Biochemist: How does a nanobody grip a site where small hydrophobic patches lie among hydroxyl groups, charges and exposed strand backbone? It has to cover the greasy parts without leaving polar groups unpaired.

The target is a DUF4440 domain-containing protein from Streptomyces, possibly just one domain of it: MTATDDERIQGLWDAMARGWAEGDAHSFAAVFAEDCDFTTVRGEKPPGRAGIAAGHDQLFRTAYRSTRLDARVQSIRYPRPDLATVNVESTVVASDGTSLARTHALAVVERDVAAGADGAWRITAFHNMVPAPRPATPPASEN

The starting nanobody, our first parent sequence, is: EVQLVESGGGVVQPGGSLRLSCVASRIDVSDDFMAWYRQTPGNQRDWLATIGLLDQTFYADSVKGRFTVSRDNAKNTVYLQMNSLRPEDTALYYCRDPLGGYWGQGTLVTVSS

The predicted pose of the binder on its target:
């Protein structure tokens, strides 16, 4: 049975989550293209796959040590057969089950056209964010 | 050595409010995640609330809507505002980095009529 493009694209986040859980920045970063255009939640732009790996290696040793990534692909759209946009929500979870971060990302994923229809998909752009809190709604007054 | 000091506990009637404080030394609360836990005698510590990345907050269902976690980076302090307190909230309350093993001594909250 041949995996669908949706399944192949979702597999990128599965591989990313495995690398994260192992604290293995190289495995985590392998889903990104070598020259991936990555923007962190703080607006930083690590240079390509190597920069993504280096930044996450530091995180896996410090703020995100012994954590897991729980990623949920929300939508996949195909403007062209070899190009998709992916919206994903992710939660970083500590070993005791508590949530440490919730992020949203827009990813651009592309299939290697030189390999034809069976070419590997990779993330070529990734823009991460944390939603801003909504202003508090005043309690409803009595009518 | 990292030291966490909880304070603000006390005796309060059901429906009352308390604000707990957690002052940290030798770490910067703005750079770390901080969480609140509570423990009754003979039981494990239960997670209650976390202040995480970019001040996102997360709550256990048992306290959601009643408790609010916040931080004041200038004072290196994390707070737990507890409203609508119930007798089952009676416990020893702790703050901690959920990724580290640093426990404070705790602060006792007693909710009784």

Structural biologist: Nothing here is measured, since both the structures and the outcomes come from computational prediction. Numbering runs sequentially along each chain, without an antibody scheme.

Biochemist: The first mutant is G52->V in CDR2. What happens when this glycine, which only grazes target L100, gains a side chain?

Structural biologist: It is a large predicted loss, and the nanobody can no longer be placed reliably. Valine may crowd the interface or disfavor a backbone shape that glycine allows.

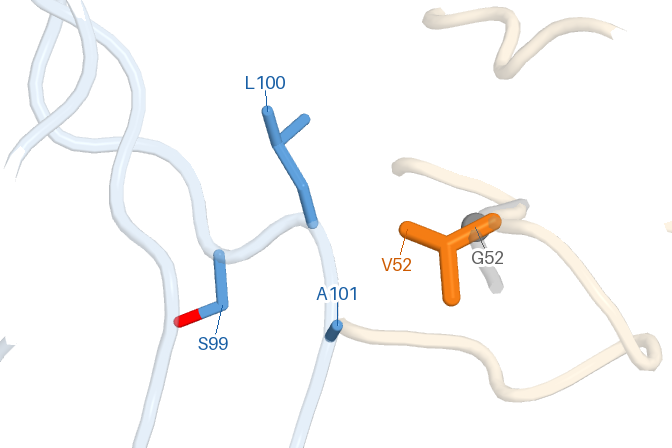
G52->V is laid onto the parent's pose near target S99, L100 and A101, with the old side chain gray, the new one orange and target residues blue. Throughout, dashed lines are the polar contacts of just the one model drawn; the discussion ignores those that don't recur across predictions.

Biochemist: What about P98->Y in CDR3, where the proline rests against target L100?

Structural biologist: That mutant is inferior by the score. Tyrosine keeps target L100 and reaches A94, while binder Y37, W47 and T50 gain contacts with target T98 and S99. But binder L53 loses its backbone hydrogen bond to target L100, and binder L99 loses target A94 and L100. The ring may be displacing its neighbor.

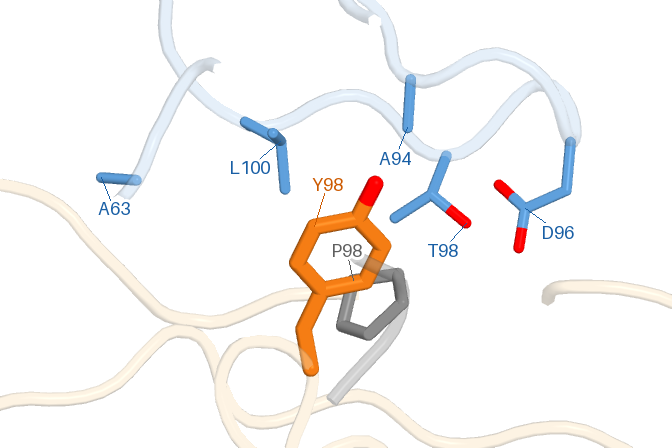
P98->Y is shown with target A63, A94, D96, T98 and L100.

Biochemist: Next is T50->S/F58->Y in CDR2. The threonine brushes target T98, S99 and L100, and the phenylalanine lies along target S99 through R102.

Structural biologist: The pair is predicted to be strongly deleterious, with no dependable binding mode. Removing a methyl or adding a hydroxyl could each disturb the fit, and I cannot separate them.

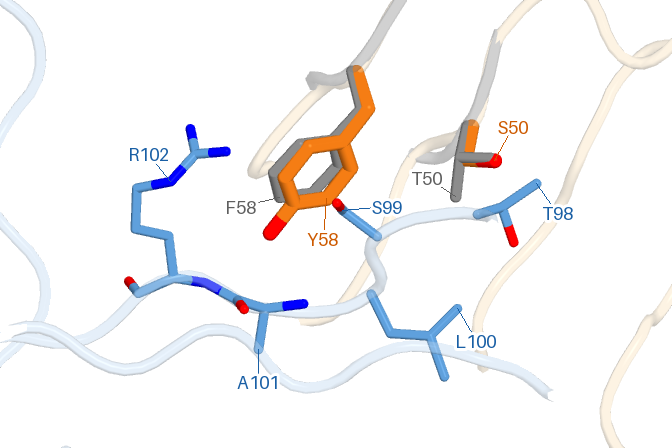
T50->S/F58->Y is laid onto the parent's pose beside target T98 through R102.

Biochemist: And L54->F/R96->G? The CDR2 leucine contacts target V41 and V130, while the CDR3 arginine hardly meets target D96.

Structural biologist: By the score it is far inferior, and its placement is uncertain. A ring may fit poorly against those valines, or glycine may loosen CDR3.

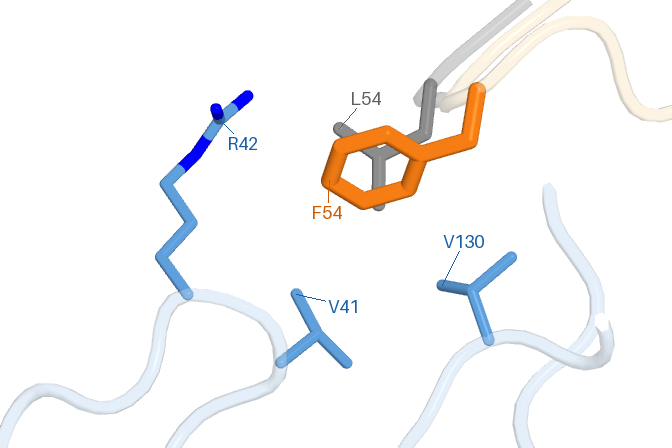
L54->F is shown with target V41, R42 and V130.

Biochemist: Consider F33->I/T50->L. In CDR1, F33 leans on target A63, Y64 and L100, and binder T50 sits lightly against target T98 through L100.

Structural biologist: A large predicted loss follows, without a credible complex. Both new side chains are hydrophobic, but losing a flat ring or enlarging position 50 could spoil the shape match.

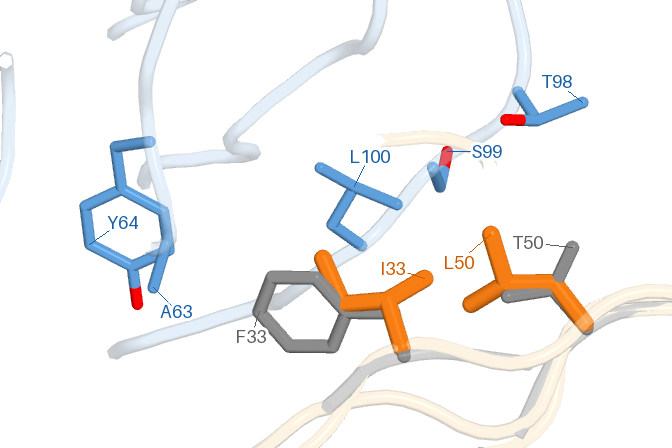
F33->I/T50->L is laid onto the parent's pose near target A63, Y64, T98, S99 and L100.

Biochemist: What does T50->W do alone, at that same light contact with target T98 through L100?

Structural biologist: It is predicted to be severely deleterious, and no convincing pose emerges. An indole probably needs more room than this position offers. A light contact need not mean an empty pocket.

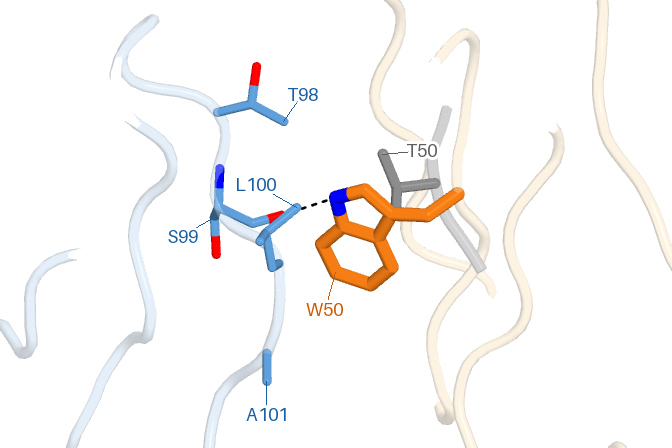
T50->W is shown with target T98, S99, L100 and A101.

Biochemist: Then comes L53->F/R96->Y. Binder L53 touches target A101 and bonds backbone to backbone with target L100. Binder R96 is only in glancing contact with target D96.

Structural biologist: This mutant is far inferior by the score and cannot be positioned with confidence. Extra bulk beside the target strand might be responsible, as might the lost positive charge.

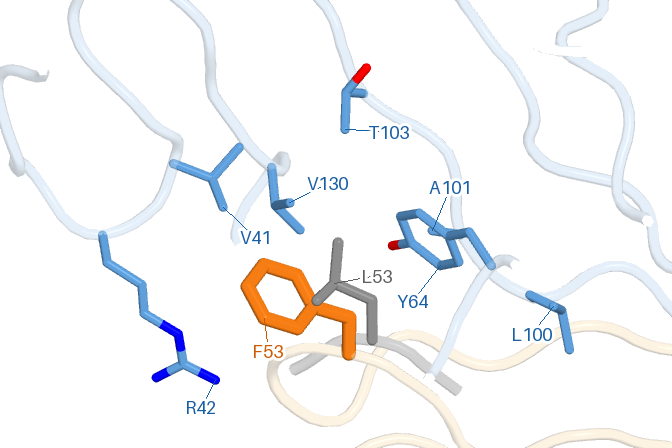
L53->F is shown with target V41, R42, Y64, L100, A101, T103 and V130.

Biochemist: How does L54->Y/P98->V fare? The leucine covers target V41 and V130, and the proline meets target L100.

Structural biologist: The predicted loss is large, and the binding mode is unresolved. One swap enlarges a CDR2 contact and the other frees the CDR3 backbone, so either is a plausible cause.

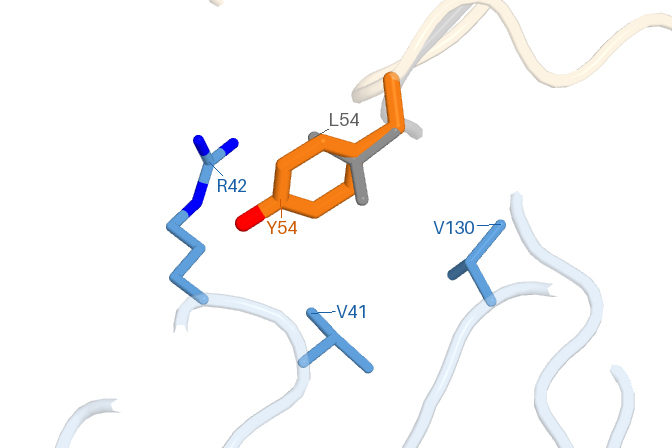
L54->Y is laid onto the parent's pose near target V41, R42 and V130.

Biochemist: Take L54->F/L99->I, which changes the leucine on target V41 and V130 and the CDR3 leucine touching target A63, A94 and L100.

Structural biologist: Together they are predicted to be highly deleterious, with no trustworthy pose. L54->F now appears in two such mutants, which raises suspicion without isolating it.

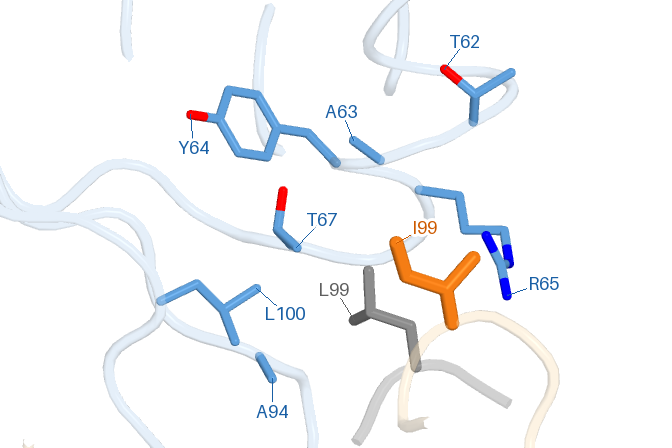
L99->I is laid onto the parent's pose among target T62 through R65, T67, A94 and L100.

Biochemist: So what about L54->F by itself, against target V41 and V130?

Structural biologist: It too is a large predicted loss with uncertain placement. The valine patch seems to suit leucine's shape better than a rigid ring. This swap is enough to account for both pairs containing it, so they say little about R96->G or L99->I.

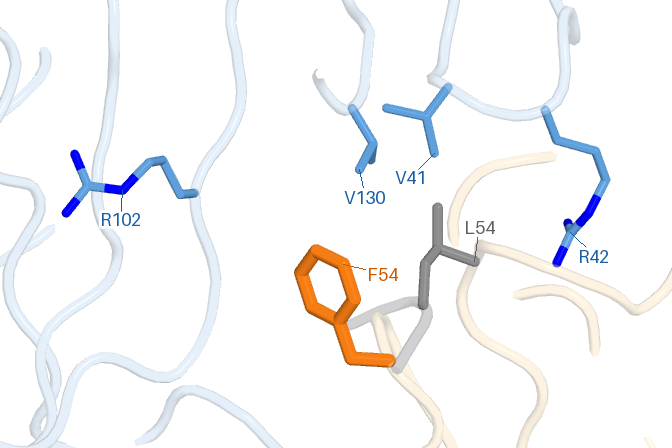
L54->F is shown with target V41, R42, R102 and V130.

Biochemist: And P98->V alone, replacing the proline beside target L100?

Structural biologist: Far inferior by the score, again without a settled pose. Valine is similar in size, so proline's restraint on the backbone may be what matters. It also means L54->Y cannot be judged from its pairing with this swap.

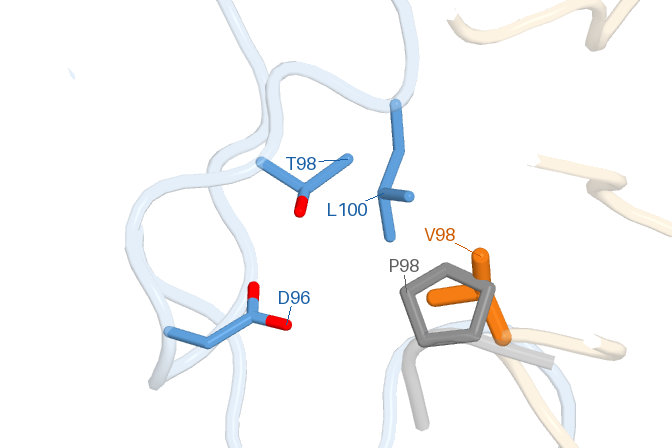
P98->V is shown with target D96, T98 and L100.

Biochemist: Now T50->N/L54->E. The threonine skims target T98 through L100, and the leucine sits on target V41 and V130.

Structural biologist: That combination is predicted to be strongly deleterious and gives no reliable complex. Target R42 is nearby, but putting a carboxylate against two valines is probably costly. The asparagine could also contribute.

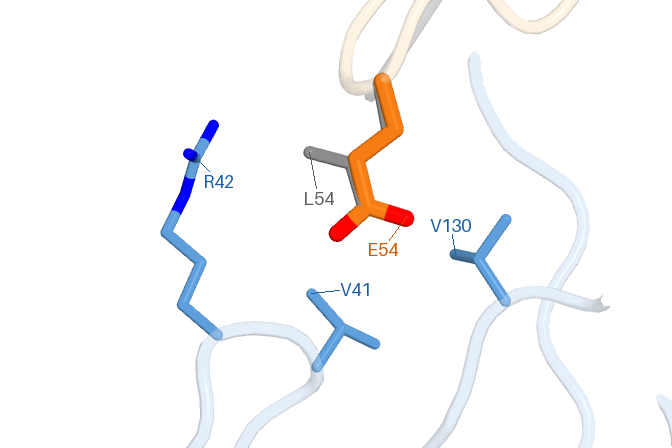
L54->E is laid onto the parent's pose near target V41, R42 and V130.

Biochemist: What of F58->L, where the ring lies along target S99, L100, A101 and R102?

Structural biologist: It is a large predicted gain and becomes the parent sequence. Leucine touches the same four residues. Binder Y37 now hydrogen bonds to target T98, binder W47 contacts target S99, and binder T50 bonds to the S99 backbone. Binder F33 loses target A63, binder L99 loses target A94, and binder L53 loses its backbone bond.

The smaller side chain may let this face settle against the strand. Yet P98->Y gains the same contacts and is inferior, so they cannot be the whole explanation.

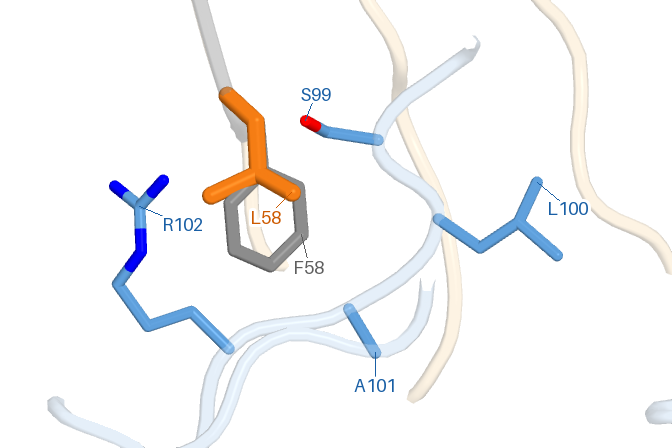
F58->L is shown with the old binder laid onto the new pose, beside target S99 through R102.

Biochemist: On that parent sequence, what does L99->I/G100->N do? Binder L99 now contacts only target A63, and binder G100 has no persistent partner.

Structural biologist: This mutant is superior by the score, so both swaps carry forward. Binder I99 touches target R65 and L100 and hydrogen bonds to R65 through its backbone. Binder N100 also bonds to that arginine, and binder F33 regains target A63. Giving the arginine polar partners probably anchors CDR3, though neither swap can take the credit alone.

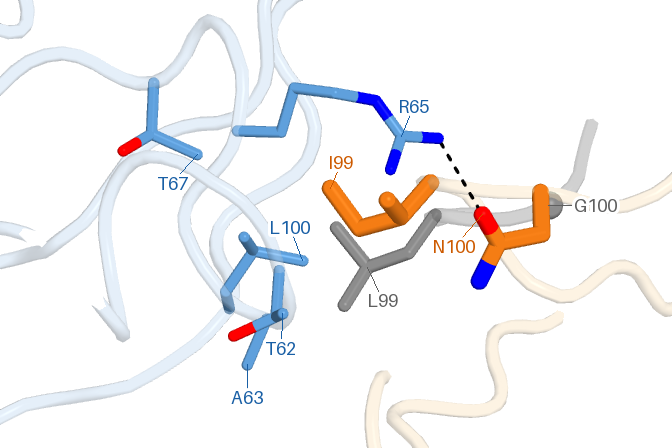
L99->I/G100->N is shown with target T62, A63, R65, T67 and L100.

Biochemist: How about adding S30->E/P98->V? The CDR1 serine makes no lasting target contact, and the proline now rests on target T98 and L100.

Structural biologist: It is a predicted loss, so the parent sequence stays. Binder E30 finds no steady partner, and V98 keeps only target L100. Binder N100 loses its bond to target R65, while binder F33 and T50 lose target A63 and L100, respectively. A less restrained CDR3 would fit the earlier P98->V result, though the glutamate may also matter.

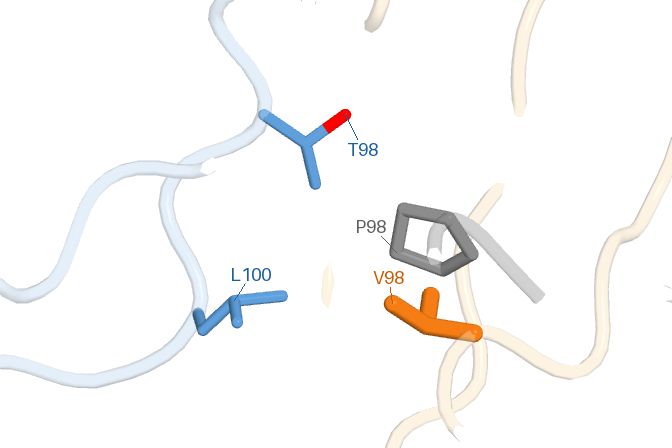
P98->V is shown with target T98 and L100.

Biochemist: Which design is best overall?

Structural biologist: The one carrying F58->L/L99->I/G100->N, which is far superior to the start by the score and has a confidently predicted interface: EVQLVESGGGVVQPGGSLRLSCVASRIDVSDDFMAWYRQTPGNQRDWLATIGLLDQTLYADSVKGRFTVSRDNAKNTVYLQMNSLRPEDTALYYCRDPINGYWGQGTLVTVSS

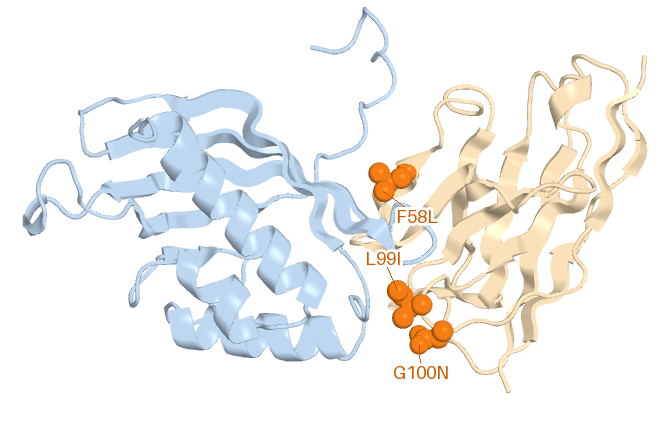
The whole final complex is shown with the target pale blue, the binder pale orange and the side chains that differ from the start as orange spheres.

Biochemist: What does this target want from a binder?

Structural biologist: The predictions favor close, mostly hydrophobic coverage of target T98 through R102. Binder F33, T50, L58, P98 and I99 surround target L100, W47 rests on target T98 and S99, and L53 and L54 cover target V41 and V130. Polar partners complete the fit: binder Y37 for target T98, T50 and Q56 for the backbone of target S99 and R102, R96 for target D96, and the I99 backbone and N100 side chain for target R65.

The clearest predicted preferences are leucine over phenylalanine at binder positions 54 and 58, glycine over valine at 52, and proline over valine or tyrosine at 98. The predictions also argue against tryptophan at 50, and more broadly against adding bulk just because a contact looks light.